Engineer: The target is a peptidylprolyl isomerase from Chlamydomonadales: MALLQTRSVVARCSTAARRAAPARLLSVRTYAADGLTTSKSGLQWKDVEEGTGPAPAKGSTIRCHYNGRLTNGTVFDSSYQRGRPLSFQIGVGQVIKGWDMGILGAEDIPPMKEGGKRLLVIPPELGYGARGAGGVIPPNATLEFDVELLGRK

The starting nanobody, numbered sequentially like the target: EVQLVESGGGLVRAGGSLRLSCAASLRSSDIDIFATGWFRQDPGKEREFVAAIFSSSGITSYPDSVKGRFTISKDNARNAVYLQMNNLKPEDTAVYYCAVIELFVGGRESYAYWGQGTQVTVSS

Backbone model:
Amino acid sequence: MALLQTRSVVARCSTAARRAAPARLLSVRTYAADGLTTSKSGLQWKDVEEGTGPAPAKGSTIRCHYNGRLTNGTVFDSSYQRGRPLSFQIGVGQVIKGWDMGILGAEDIPPMKEGGKRLLVIPPELGYGARGAGGVIPPNATLEFDVELLGRK
Amino acid sequence: EVQLVESGGGLVRAGGSLRLSCAASLRSSDIDIFATGWFRQDPGKEREFVAAIFSSSGITSYPDSVKGRFTISKDNARNAVYLQMNNLKPEDTAVYYCAVIELFVGGRESYAYWGQGTQVTVSS
């Protein structure tokens, strides 16, 4: 499948409109998130601010602030608006895979550090998949999150 | 933990209206409700999504079958969520359940707590 990546997304080639296959990646590119790194799993990330504290340990309870957006820019949820960070166990599947991988890290994704801010663009396979989430997240949704790692609880 | 109590169901003629209420009772102040939804179920059928509202943004969602007729809203002071059902049809007859999401980014099961249900019957 690497072949597809080298050929057709080029659709920009005078013939851009003729190659619709890259459309799913285009929505990510059109958001003002230049400098995204794409991991092998398809998770995209960008450090907006690198933290100065420690990286979280797998299984620890951590606190995060976040904004959650759909690819059209609509913010559907925000811990900042609630005025209280989210607390959860990291790395144990308590949250969607994209959060576990994007915060704790993966082979090709460095872990966040406390005090850091990271943009995550989570493909459906690492989010809520084809089912979505009970009417609140549509099927096959790519999710964007601003994540601020506050620390351990 | 969250306990949910639905009320406001009953018998109504086609074309009529009902307002359902979902009152949340929290045993701990550590629990945040991220979203509340309404579902309905006829005997022998699968549960059907009816409406949802995000707690922080207030964004709502409806399937086409009820869009324009049903409105979900919330009252933060009363810790309650409402479903206004207008222009009711016999096919809206069902047991209506409210449910909440405690941890939005949580695994595959988004709705963690469910009420016991309230019957809505729409007669011709």

Analyst: Every structure and outcome here is a model's prediction, not a laboratory measurement.

Engineer: The first round mutates the binder with S61P and S110Q. S61 hydrogen-bonds to the target's G135 backbone, and S110 grazes its A133. Would this variant bind better or worse?

Analyst: Far worse, by prediction. No reliable pose emerges. Proline removes the hydroxyl and may distort the strand, though either mutation could be responsible.

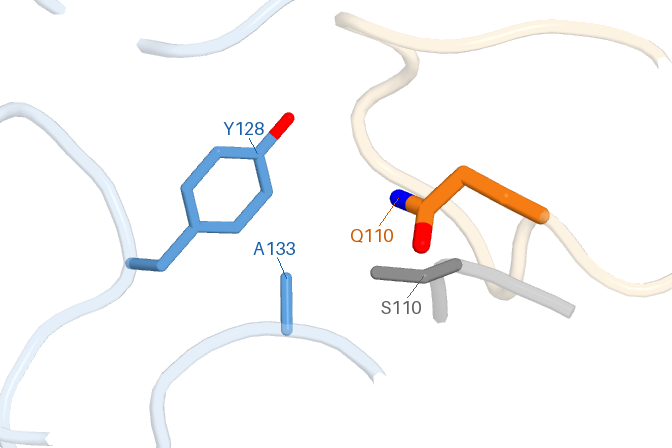
S110Q near target Y128 and A133, with the old side chain gray, the new one orange and target residues blue. These views use one predicted model apiece and draw its polar contacts as dashes; the text goes by what most predictions agree on, which may be fewer bonds.

Engineer: Is binding enhanced by A35T with S57A? A35 packs against target V136, and S57 hydrogen-bonds to the target's F76 backbone.

Analyst: No, predicted binding is greatly diminished, and the pose is uncertain. Alanine lacks serine's hydroxyl, and branched threonine may crowd V136.

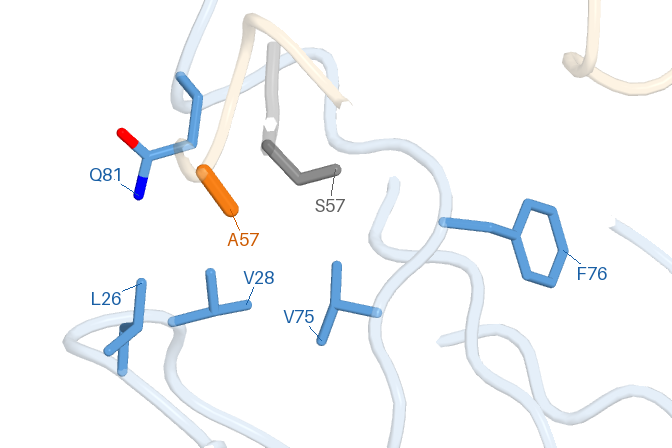
S57A near target V75, F76 and Q81.

Engineer: What if S57A comes with L103F instead? In CDR3, L103 rests against target L86 and Q94.

Analyst: Binding is predicted to be worse, again without a dependable pose. The missing hydroxyl is a shared suspect, but the larger ring could also fit poorly.

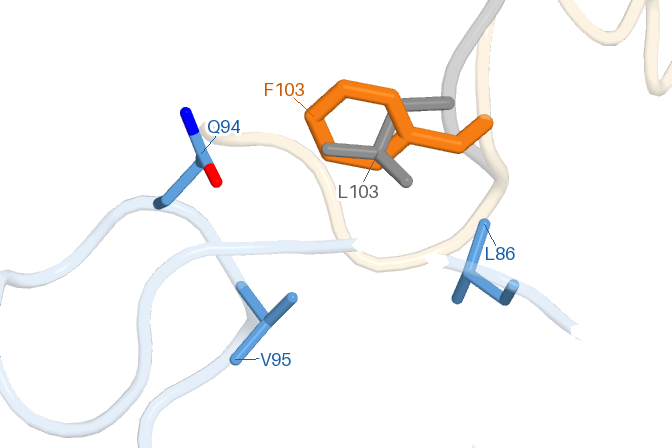
L103F laid onto the earlier pose, beside target L86, Q94 and V95.

Engineer: Could S29N with A35Y weaken the interaction? In CDR1, S29 has no steady contact, while A35 meets target V136.

Analyst: Yes, it likely weakens it greatly, leaving no clear pose. Both larger residues tried at 35 accompany steep losses, suggesting little room there.

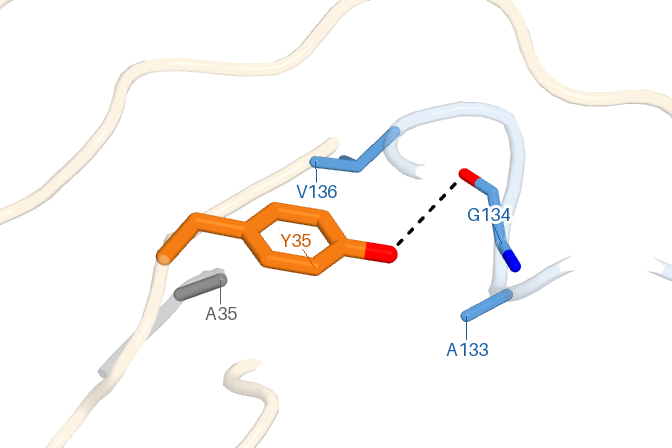
A35Y near target A133, G134 and V136.

Engineer: Is I31V with Y111S worth ordering? I31 brushes target R84. Y111 lies against target G134 and hydrogen-bonds to its backbone.

Analyst: Predicted binding drops sharply, and the placement is unreliable. Glycine leaves its backbone exposed for a ring to cover, and serine probably cannot reach it.

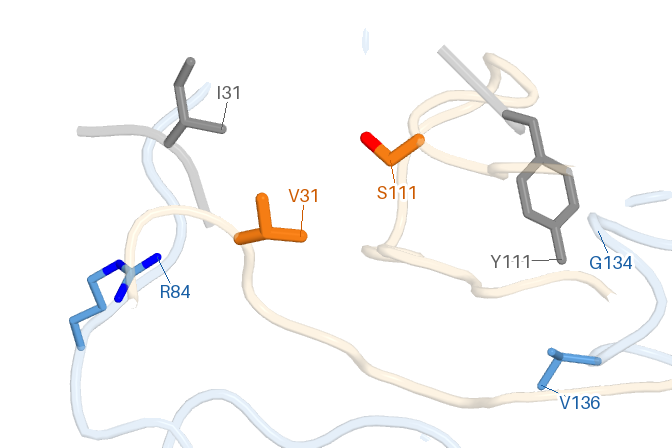
Y111S and I31V with target R84, G134 and V136.

Engineer: Does F34D with L103Y enhance binding? F34 lightly touches target D77, and L103 contacts target L86 and Q94.

Analyst: No, modelled binding is diminished. D34 hydrogen-bonds to target Y66 and forms a salt bridge with R82, but sits near the like-charged D77. Y103 keeps only the L86 contact. Repulsion may outweigh the new bonds.

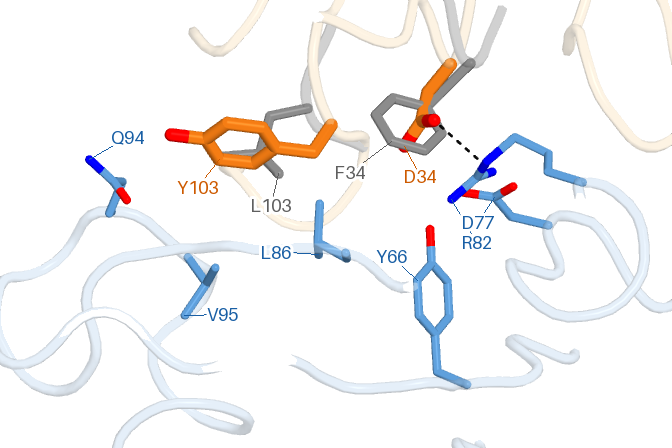
F34D and L103Y with target Y66, D77, R82 and L86.

Engineer: Would S61G with R108W help or hurt? S61 bonds to the target's G135 backbone, while R108 has no steady partner.

Analyst: The prediction is worse, with no settled pose. Like proline, glycine gives up the hydroxyl, which may matter, though tryptophan's effect is unknown.

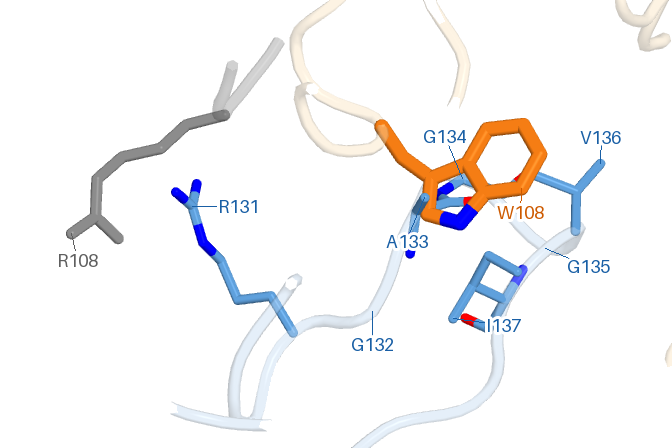
R108W laid onto the earlier pose, beside the target loop from R131 to I137.

Engineer: Could F34K with T36S weaken binding? F34 skims target D77, and T36 makes no lasting contact.

Analyst: Yes, severely in the model, which cannot place the binder reliably. Lysine might pair with D77, but target R82 is also near, so either charge may be awkward here.

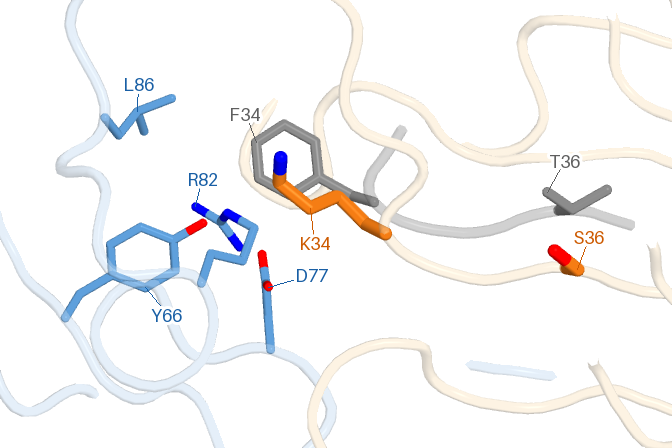
F34K and T36S with target Y66, D77, R82 and L86.

Engineer: Should I order D32G with F54W? D32 forms a salt bridge with target R84. In CDR2, F54 packs against target F76 and V136.

Analyst: Predicted binding drops. W54 additionally reaches target I137, but G32 loses contact, and binder D30 takes over the R84 bridge. Losing the side chain at 32 may cost more than the ring gains.

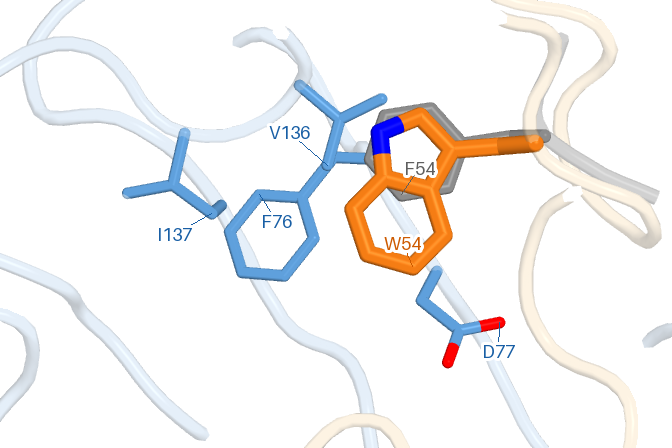
F54W with target F76, D77, V136 and I137.

Engineer: Is binding enhanced by S56V with I101M? S56 hydrogen-bonds to target D77 and the S78 backbone. In CDR3, I101 just reaches target V136.

Analyst: Yes, the model shows enhanced binding, so this becomes the template. V56 packs against target Q81 and R82, and M101 against A133 and V136. Binder F34 and F104 also gain packing. Added nonpolar contact plausibly repays the lost hydrogen bonds, though neither mutation can claim sole credit.

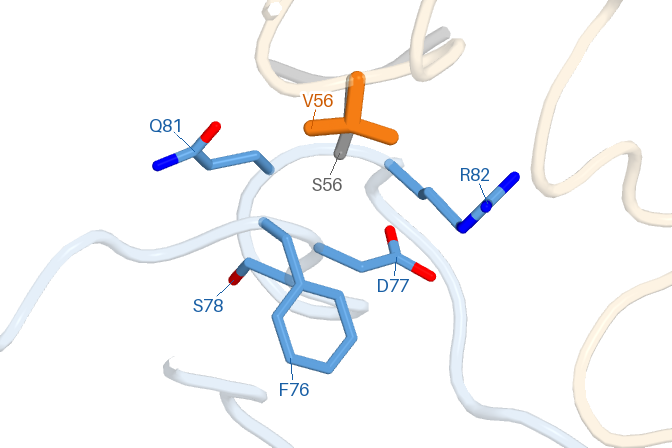
S56V with target D77, S78, Q81 and R82.

Engineer: On that template, what would F34Q with S57I do? F34 now packs against target F76, D77 and I137. S57 touches F76 and bonds to its backbone.

Analyst: Predicted binding is far worse, with no trustworthy pose. A polar residue replaces a hydrophobic one and a hydroxyl disappears, and either could hurt.

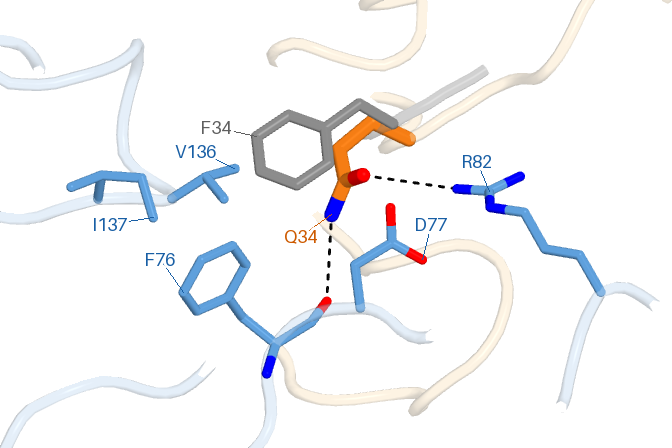
F34Q with target F76, D77, R82 and I137.

Engineer: Could S57I with F104V weaken it? S57 holds the target's F76 backbone, and F104 sits among target Y66, L86, V95, W99 and F145.

Analyst: Yes, it likely does. I57 touches F76 without the hydrogen bond. V104 contacts target Y66, F76, D77 and the Y128 backbone, but leaves W99 and F145. Valine probably underfills this aromatic pocket.

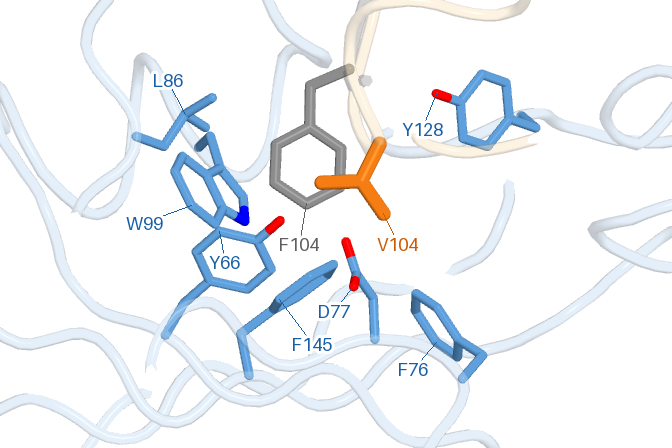
F104V with target Y66, F76, W99, Y128 and F145.

Engineer: How about ordering D32E with F34L? D32 pairs with target R84, and F34 contacts target F76, D77 and I137.

Analyst: Predicted binding improves, making this the template. E32 bridges both target R82 and R84, plausibly through its longer reach. L34 stays hydrophobic and keeps F76 and D77, while binder F104 gains a backbone hydrogen bond with target I96.

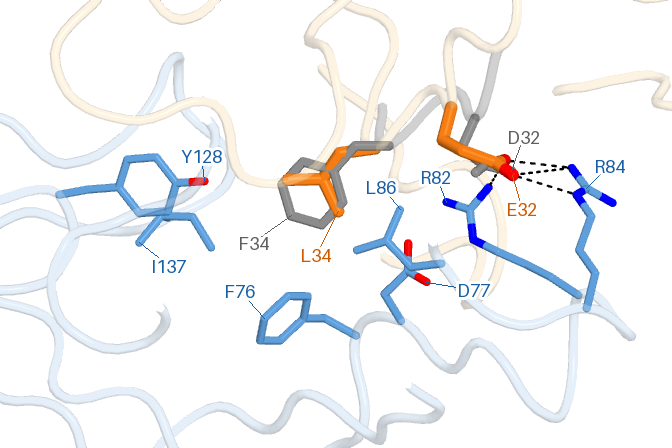
F34L and D32E with target F76, D77, R82 and R84.

Engineer: Does E32N with F54W enhance binding? E32 holds those two arginines, and F54 packs against target F76, V136 and I137.

Analyst: Yes, by prediction, and both mutations enter the template. N32 hydrogen-bonds to target R84 and packs against R82 and L86. W54 adds D77 packing and a hydrogen bond to the V136 backbone. Binder D30 pairs with target K153, though L34 loses its packing. Tryptophan accompanied a loss alongside G32, so its value may depend on the other residues.

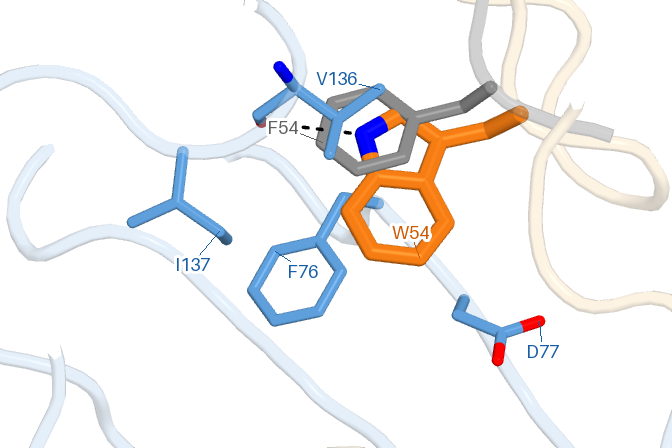
F54W with target F76, D77, V136 and I137.

Engineer: Would N32K with V105I be better or worse? N32 contacts target R82, R84 and L86, and V105's backbone bonds to target Y128.

Analyst: Worse, in the model. I105 keeps that bond, but K32 lies against target R84, so repulsion between positive charges is the likelier cause.

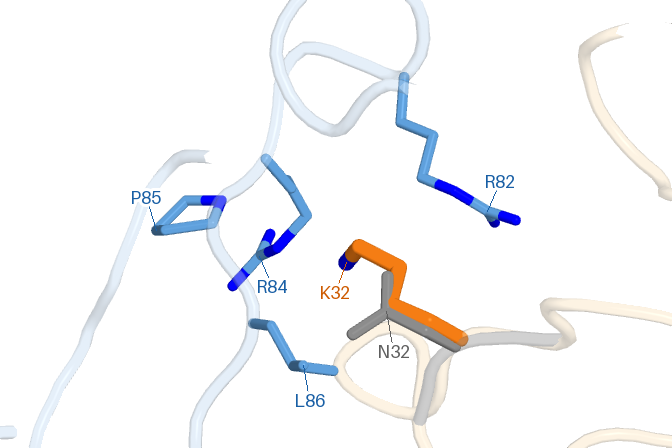
N32K with target R82, R84, P85 and L86.

Engineer: Could D30M with L103E weaken binding? D30 pairs with target K153, and L103 packs against target L86 and F88.

Analyst: Yes, it likely weakens it greatly, and no convincing pose remains. Burying a carboxylate against those hydrophobic residues would be costly, although the salt bridge goes too.

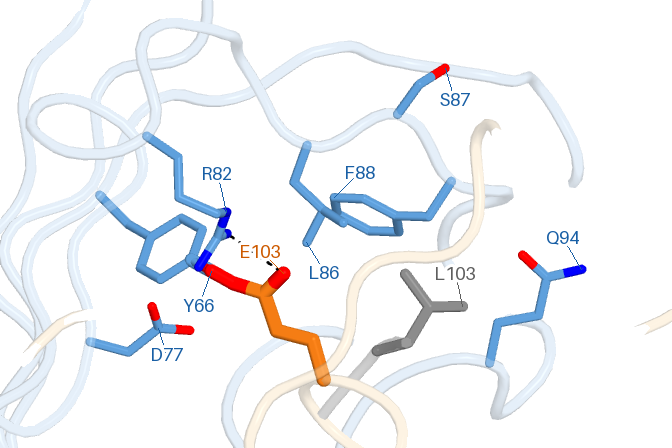
L103E near target L86, F88 and Q94.

Engineer: Is D30Q with A52L one to order? D30 has that bridge, and A52 grazes target G134, G135 and V136.

Analyst: Predicted binding drops steeply, with the pose in doubt. Leucine may crowd that loop, but the two mutations cannot be separated.

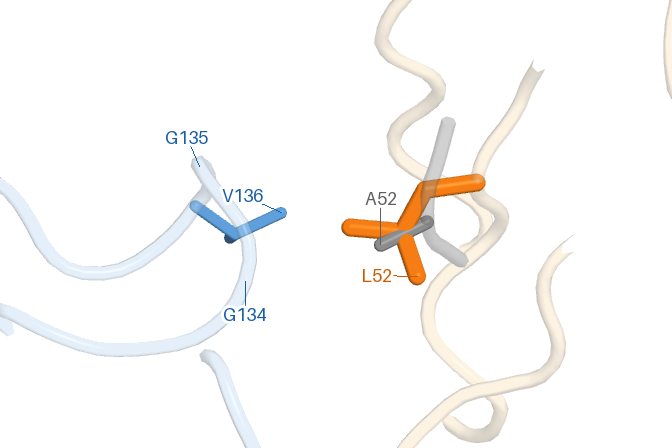
A52L with target G134, G135 and V136.

Engineer: Is binding enhanced by D30W with E102L? D30 pairs with target K153, and E102 brushes target L86.

Analyst: No, predicted binding is essentially unaltered, so the template stays. W30 packs against target R84, and L102 still only brushes L86. The K153 bridge seems replaceable, which points toward L103E and A52L in the previous two rounds.

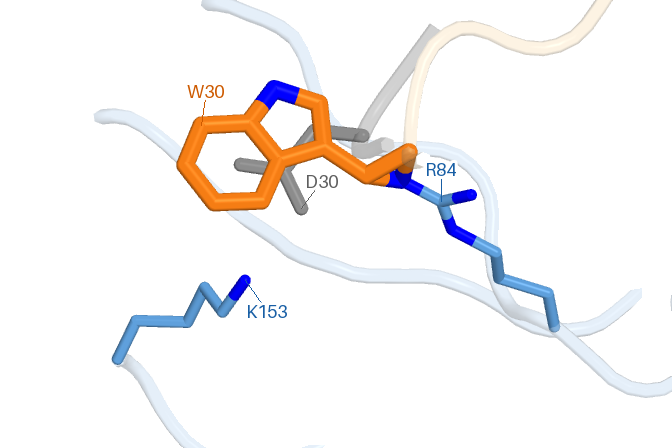
D30W with target R84 and K153.

Engineer: Which design is best overall?

Analyst: The one carrying D32N, F34L, F54W, S56V and I101M, predicted to bind far better than the start, with a confidently modelled interface: EVQLVESGGGLVRAGGSLRLSCAASLRSSDINILATGWFRQDPGKEREFVAAIWSVSGITSYPDSVKGRFTISKDNARNAVYLQMNNLKPEDTAVYYCAVMELFVGGRESYAYWGQGTQVTVSS

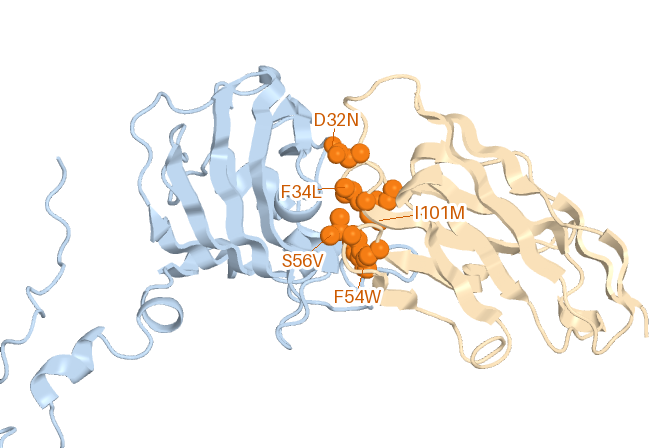
The final complex, with the target pale blue, the binder pale orange and side chains that differ from the start as orange spheres.

Engineer: What does this target want from a binder?

Analyst: The predictions favor a hydrophobic core, with binder F104 in the target's pocket of Y66, F76, W99 and F145, L103 against L86 and F88, and W54 across F76, V136 and I137. Nonpolar V56 and M101 extend that packing. Around it, they favor keeping the hydroxyls of binder S57, S61 and Y111 for bonds to the target backbone, and an acidic or neutral polar residue at 32, facing target R82 and R84.

They disfavor lysine or glycine at binder position 32, polar or charged residues at 34, bulk at 35 and 52, rings or negative charge at 103, and shrinking 104. Since mutations always came in pairs, each single-position preference is an inference.